# Binder variants against metallo-beta-lactamase domain-containing protein 1

Target sequence: MTERVIDRETARETDRPRGNSAVHKILTTGYTLSTGPGVAATVSYVTDGDRHVIVDPGMVASRDRILGPLAELGLGPDDITDVVLSHHHPDNTMNVGLFGQARVHDHKAEYLHDQWTDRDAEGYELTPSLRLIRTPGHSPEDITLLAGTADGVVAFVGDLWWRPDGPAEDPVAPHRDTHRTSRLRVLAAADTIVPGHGGPFPAGKDAPL

Starting minibinder: QILSDLEIIEELMQSVENEDEFRRVLRVLDIYVSQFFGEEIFDKWYEENIKSGNIDEVEAVIEFIRELKEKAAQ

The predicted pose of the binder on its target:
Amino acid sequence: MTERVIDRETARETDRPRGNSAVHKILTTGYTLSTGPGVAATVSYVTDGDRHVIVDPGMVASRDRILGPLAELGLGPDDITDVVLSHHHPDNTMNVGLFGQARVHDHKAEYLHDQWTDRDAEGYELTPSLRLIRTPGHSPEDITLLAGTADGVVAFVGDLWWRPDGPAEDPVAPHRDTHRTSRLRVLAAADTIVPGHGGPFPAGKDAPL
Amino acid sequence: QILSDLEIIEELMQSVENEDEFRRVLRVLDIYVSQFFGEEIFDKWYEENIKSGNIDEVEAVIEFIRELKEKAAQ
Repeated sequence: MTERVIDRETARETDRPRGNSAVHKILTTGYTLSTGPGVAATVSYVTDGDRHVIVDPGMVASRDRILGPLAELGLGPDDITDVVLSHHHPDNTMNVGLFGQARVHDHKAEYLHDQWTDRDAEGYELTPSLRLIRTPGHSPEDITLLAGTADGVVAFVGDLWWRPDGPAEDPVAPHRDTHRTSRLRVLAAADTIVPGHGGPFPAGKDAPL
Repeated sequence: QILSDLEIIEELMQSVENEDEFRRVLRVLDIYVSQFFGEEIFDKWYEENIKSGNIDEVEAVIEFIRELKEKAAQ
């Protein structure tokens, strides 16, 4: 046995969530139009136990695109316990204010009402099935929510991928090496990727790098 | 860029602790090689070098990654 796998001073922790009890639903699928100014966020609902999580409640054509599907689940905005912000761009955050009772998470902190609590997202578990990791690239502050489900691990990646087709080279990303490192990390941990502005796609051969 | 990507994949493979992790990193390598070297490169190497597809073959995978790194450095 080589020393590199076992004897590297510290064992590498797996990124995959410890549990698999989470359930998720995309409330509205985002888009980036090839012509014109249209942009909408993919807004997702994820639940595990007593946690009701919204990921990236961003720009939508109307608030009914978020609230309607949520109501179909029997939930109102005040039932949401947590919001995860993959990063801080307005197109991914525009509608955080809908969820006035939720604890909001970003890469470095939790925010609840007027309380700011420092908390590094890297490896942080909301539940045994819901884990945050830092995936910088599209911005320096990006995080990914990894959800362990009965059918595999789902990664909610924000703009680490905008859409199922990429982009391969993100024009906003300041450092390609950091961006690709984060993408490779997610591919190693997840079975399904939910991008920032599109529908889910397999963490497989068609995932652009 | 390619060289640094391959270094990351090598490190991921060196860190695997079970069959599931091994197969996931192997899938990442398949995706990467197919995209940046050629669609048949991984399949041909796998057919020639991998017998069981389990974690006891980590060293063979790492050797392949190192060959790819040499190619990328040229």

All structures and changes in binding here are predictions, not measurements.

## Gln14→Glu, Val28→Ala, Phe36→Met

Gln14→Glu, Val28→Ala and Phe36→Met — predicted effect: unfavorable for binding. In the template (the best design so far, here the start), Val28 rests against target Leu187 and Ala188, Phe36 against target Arg180 and Leu209, and Gln14 grazes target Arg4. The variant cannot be placed reliably. Reduced hydrophobic packing is a plausible cause, but no replacement is isolated.

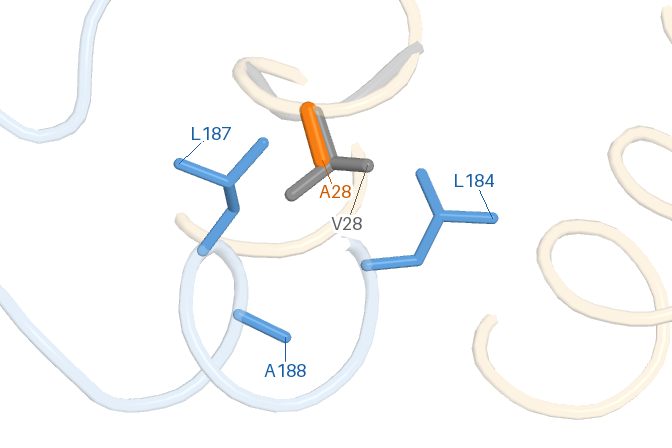
Val28→Ala overlaid on the template's pose, with the old side chain gray, the new one orange, and target Leu184, Leu187 and Ala188 blue. These views use one predicted model apiece and draw its polar contacts as dashes; the text counts only contacts that most of the models share.

## Ile31→Asn

Here Ile31→Asn lowers predicted binding. Ile31, on binder helix 2, lies against target loop residues Gly204 and Lys205. With asparagine the binding geometry is uncertain, suggesting that this particular template depends on the nonpolar contact.

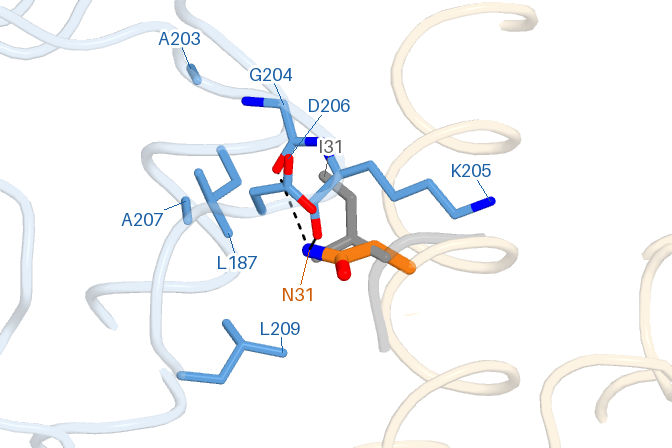
Ile31→Asn beside target Leu187, Gly204, Lys205 and Leu209.

## Ile9→Ala

The binder carrying Ile9→Ala is predicted to underperform the template. Ile9, on helix 1, only brushes target Leu184, yet the alanine variant has no dependable pose. So light a contact hardly explains the loss; isoleucine may also support the binder's fold.

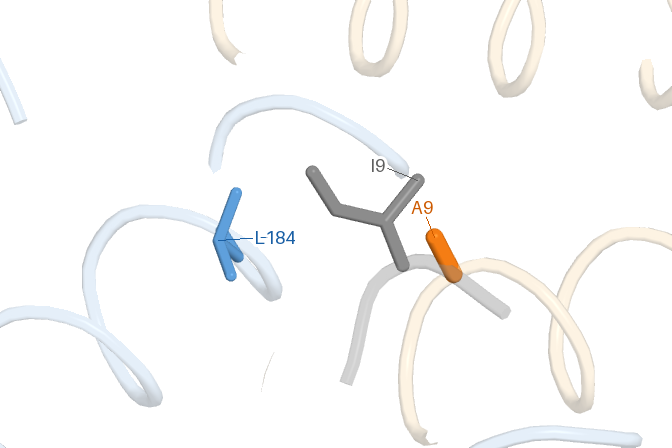
Ile9→Ala near target Leu184.

## Glu11→Lys, Val58→Thr

With Glu11→Lys and Val58→Thr, computed affinity stays about where it was, and the template is retained. Position 11, on helix 1, has no lasting target contact with either charge. On helix 4, threonine gives up only a glancing contact with target Arg4, so little changes at the interface.

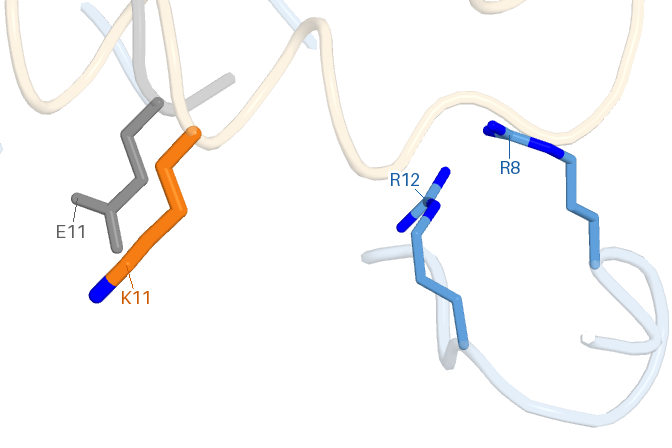
Glu11→Lys with target Arg8 and Arg12.

## Ile31→Trp, Phe36→Met

Prediction for Ile31→Trp with Phe36→Met: affinity-reducing. Ile31 had met target Gly204 and Lys205, and Phe36 target Arg180 and Leu209; the new contacts are unresolved. Tryptophan may crowd the loop, or flexible methionine may substitute poorly for a flat ring.

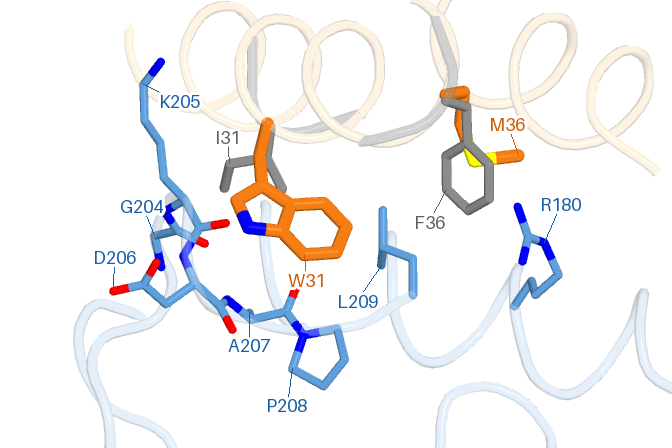
Ile31→Trp and Phe36→Met overlaid on the template's pose, with target Arg180 and Gly204 through Leu209.

## Asp30→Phe, Ile31→Lys

With the template as the baseline, Asp30→Phe plus Ile31→Lys lowers modelled affinity. Asp30 had formed a salt bridge with target Lys205, which Ile31 also touched. No trustworthy pose emerges, but removing the acid while adding a positive charge near that lysine could make attraction repulsive.

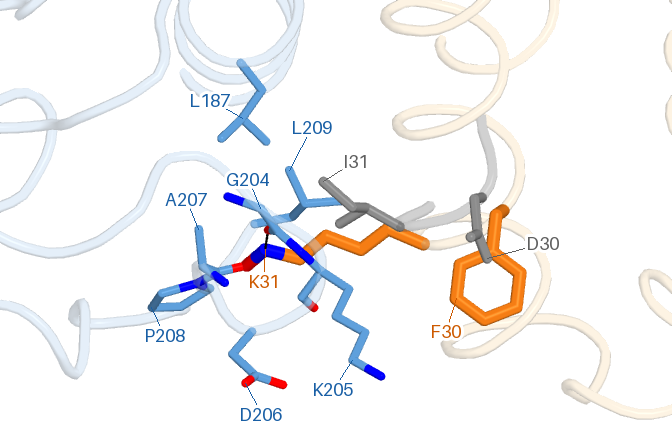
Asp30→Phe and Ile31→Lys near target Gly204, Lys205 and Leu209.

## Ile8→Val, Gln35→Arg

Ile8→Val with Gln35→Arg — predicted effect: roughly neutral for binding. Val8, on helix 1, keeps the contact with target Thr181. Gln35, on helix 2, had hydrogen-bonded to the target backbone at Ala207 and Leu209; arginine bonds at Lys205 and Ala207 and leans on Leu209. Binder Gln1 and Tyr32 lose target Arg180 and Leu209, respectively. Gains and losses may cancel, and the template stays.

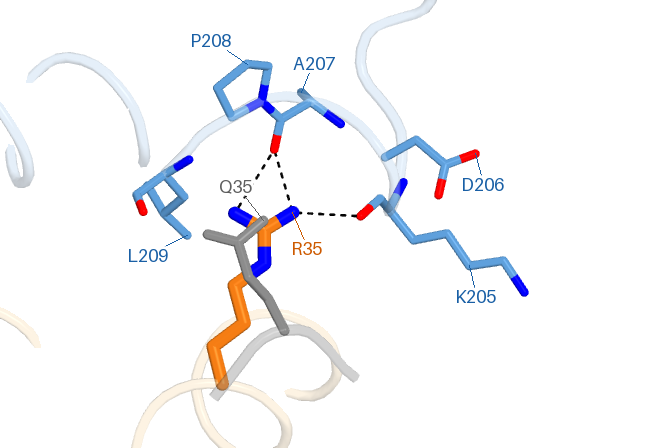
Gln35→Arg along target Lys205 through Leu209.

## Gln1→Ser

Here Gln1→Ser greatly raises predicted binding, and the variant becomes the template. The N-terminal glutamine had rested against target Arg176 and Arg180; Ser1 instead hydrogen-bonds through its backbone to target Asp177. Binder Ile31 gains contact with target Leu209. A smaller residue may let the terminus seat better, apparently outweighing the new proximity of binder Asp5 to the like-charged Asp177.

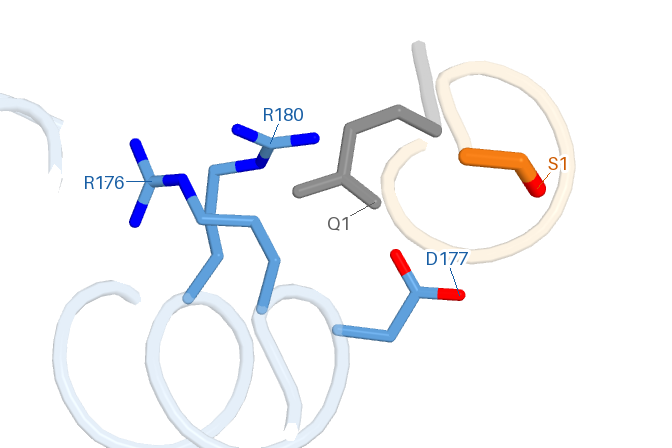
Gln1→Ser beside target Arg176, Asp177 and Arg180.

## Ser4→Glu, Glu21→Gln

The binder carrying Ser4→Glu and Glu21→Gln is expected to fall far short of the template. On helix 1, a light serine contact with target Asp177 becomes a close approach between acids, a likely source of repulsion. On helix 2, position 21 still skims target Thr14, and now Thr10. Binder Ile9 loses target Leu184, Ile31 loses target Leu187, and Gln35 loses its hydrogen bond to target Leu209.

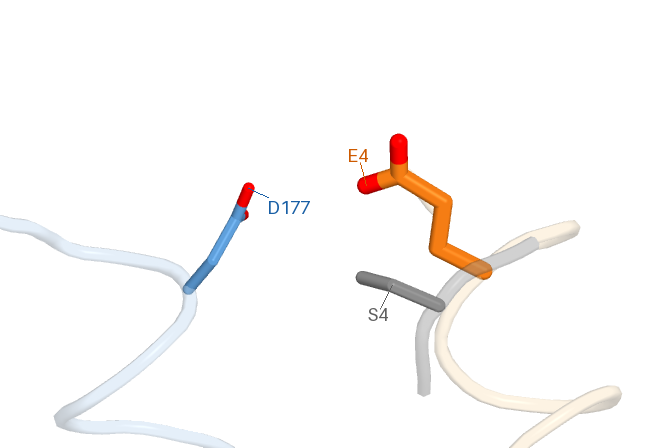
Ser4→Glu near target Asp177.

## Ile8→Val, Asp30→Asn

With Ile8→Val and Asp30→Asn, predicted affinity rises, and both are carried forward. Val8 touches target Leu184 as well as Thr181. Asp30 no longer holds a steady target contact in this template, nor does Asn30. Valine may fit the target helix better, but it also appeared in a neutral pair, so credit remains unassigned.

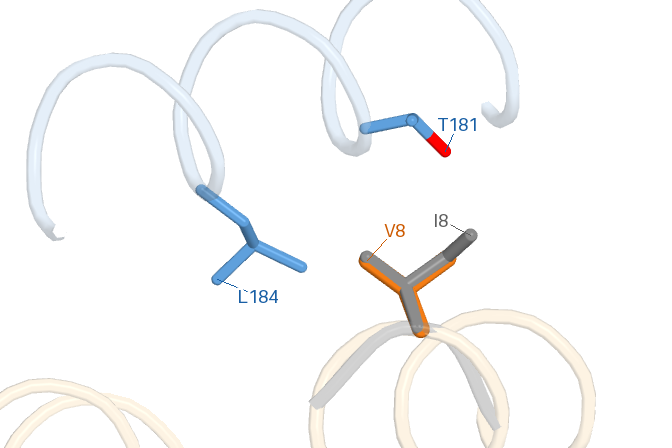
Ile8→Val with target Thr181 and Leu184.

## Asp5→Ala, Val28→Asp, Phe36→Lys

Prediction for Asp5→Ala, Val28→Asp and Phe36→Lys: strongly affinity-reducing. The complex cannot be modelled with confidence, and each replacement could contribute. Alanine cannot keep Asp5's salt bridge to target Arg180, aspartate brings charge where valine met target Leu187 and Ala188, and lysine replaces a ring beside the positive Arg180.

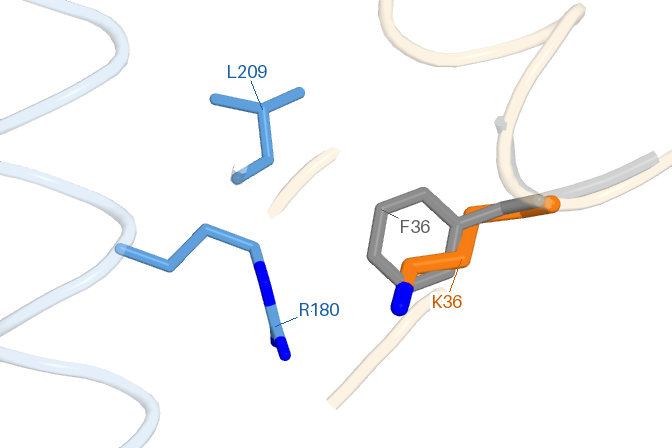
Phe36→Lys overlaid on the template's pose, with target Arg180 and Leu209.

## Asp5→His, Ser15→Thr

Relative to the template, Asp5→His plus Ser15→Thr sharply lowers computed affinity. On helix 1, His5 trades the salt bridge with target Arg180 for contact with Leu184, and Thr15 lacks serine's hydrogen bond to target Glu13. The binder shifts: its Val28 reaches Leu184 as Val8 leaves it, and its Ser4 loses a hydrogen bond to target Asp177. The missing salt bridge is a reasonable suspect, though untested alone.

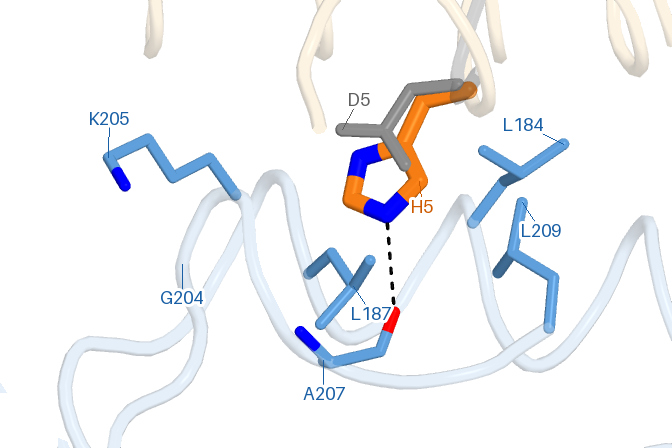
Asp5→His, with the old binder overlaid on the new pose, and target Leu184, Leu187, Lys205 and Leu209.

## Val8→Leu, Gln35→Glu

Val8→Leu with Gln35→Glu — predicted effect: unfavorable for binding. Leu8 keeps target Leu184 but loses Thr181. Gln35 had hydrogen-bonded to the target backbone at Lys205, Ala207 and Leu209; Glu35 scarcely reaches Leu209, perhaps because a carboxylate, unlike glutamine or arginine, cannot donate hydrogen bonds. New contacts from binder Asp5 and Tyr32 to Leu184 apparently do not compensate.

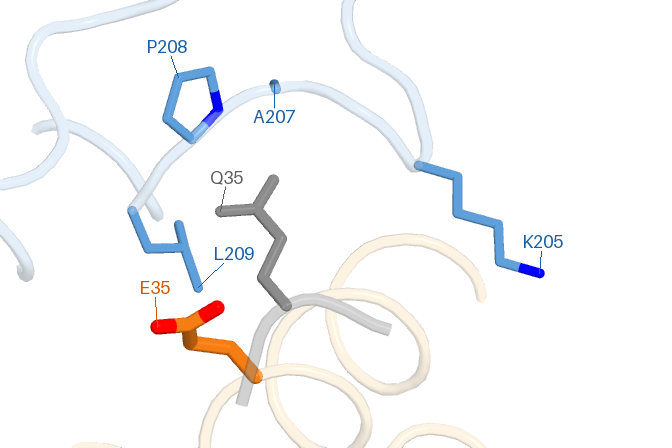
Gln35→Glu near target Lys205, Ala207 and Leu209.

## Ser1→Arg, Asp20→Trp, Gln35→Ile

Here Ser1→Arg, Asp20→Trp and Gln35→Ile lower predicted binding steeply. Ser1 had bonded to target Asp177, Asp20 on helix 2 had paired with target Arg16, and Gln35 had held the target's terminal loop. The new placement is unclear. Arginine may crowd the binder's terminus, while tryptophan cannot form the salt bridge, nor isoleucine the side-chain hydrogen bonds.

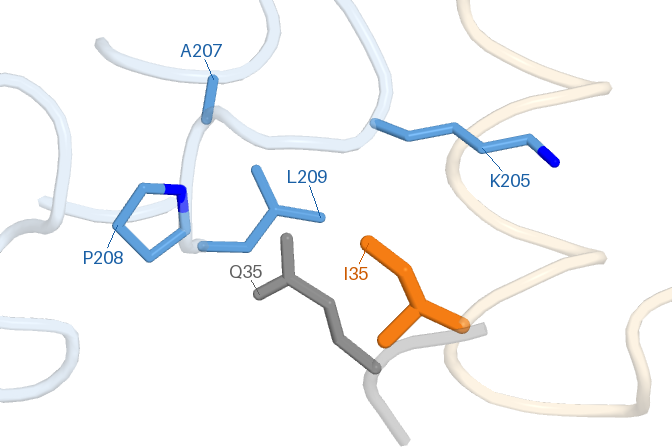
Gln35→Ile near target Lys205, Ala207 and Leu209.

## Asp20→Ile, Ile55→Glu

The binder carrying Asp20→Ile and Ile55→Glu is predicted to trail the template by a wide margin. Ile20 loses the salt bridge to target Arg16, and the pose shifts, separating binder Ile31 from target Leu187. Loop position 55 has no steady target contact before or after, but might affect the binder's fold. The contacts leave the cause open.

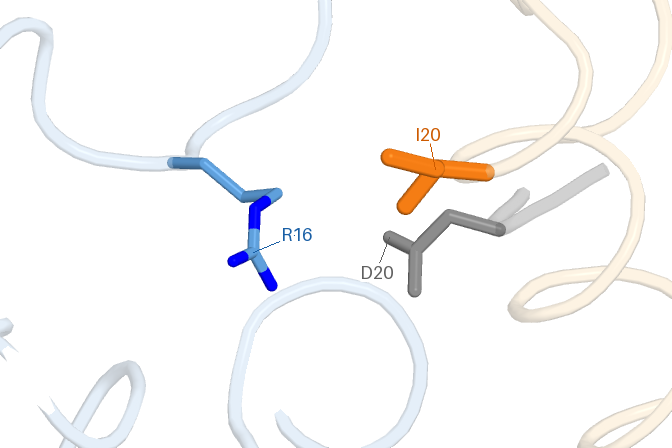
Asp20→Ile with target Arg16.

## Ser15→Ala, Glu21→Gln, Ile31→Asn

With Ser15→Ala, Glu21→Gln and Ile31→Asn, modelled affinity rises, and all three are kept. Ala15 gives up the hydrogen bond to target Glu13, while position 21 moves from target Thr14 to Glu13. Asn31 leaves target Leu187 and Gly204, still touches Lys205 and Leu209, and hydrogen-bonds to the backbone of Lys205 and Ala207. Binder Leu12 and Arg24 gain interactions with target Ala188, although the salt bridges to target Arg16 and Asp191 disappear.

Ile31→Asn alone was unfavorable in the starting design, so its value may depend on the other replacements.

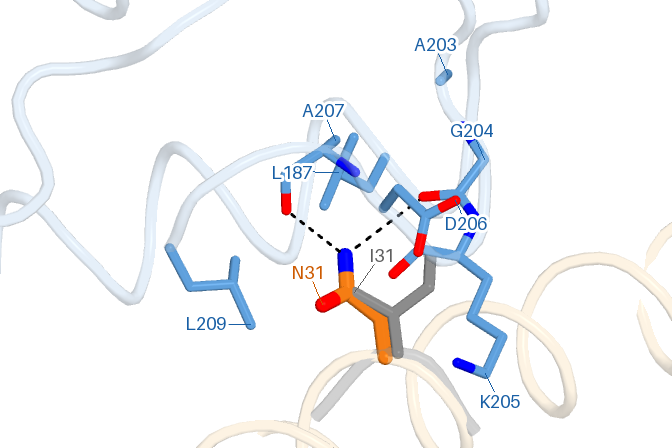
Ile31→Asn beside target Leu187, Lys205, Ala207 and Leu209.

## The resulting design

The best design overall carries Gln1→Ser, Ile8→Val, Ser15→Ala, Glu21→Gln, Asp30→Asn and Ile31→Asn. It is predicted to bind far better than the start, with a confidently modelled interface.

Final sequence: SILSDLEVIEELMQAVENEDQFRRVLRVLNNYVSQFFGEEIFDKWYEENIKSGNIDEVEAVIEFIRELKEKAAQ

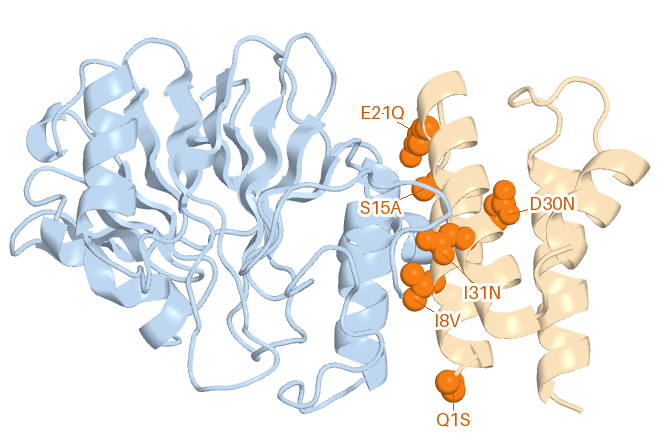
The final complex, with the target pale blue, the binder pale orange and side chains that differ from the start as orange spheres.

## What the predictions favor

Along the target helix from Asp177 to Ala188, the predictions favor serine at binder position 1, the only isolated gain. The better designs also keep a small polar Ser4 by target Asp177 and an acidic Asp5 against target Arg180. Nonpolar binder residues Val8, Ile9, Leu12 and Val28 cover target Thr181, Leu184, Leu187 and Ala188.

At the target's terminal loop, they favor side chains that donate hydrogen bonds to the backbone: binder Arg27, glutamine or perhaps arginine at 35, and Asn31 in a suitable background. Aromatic binder residues Tyr32 and Phe36 cover target Leu209.

They disfavor acids at binder positions 4, 28 and 35, lysine or tryptophan at 31, and loss of Asp5 or Phe36, though these lessons come from combined replacements. Trimming binder Ile9 to alanine lowers predicted binding on its own.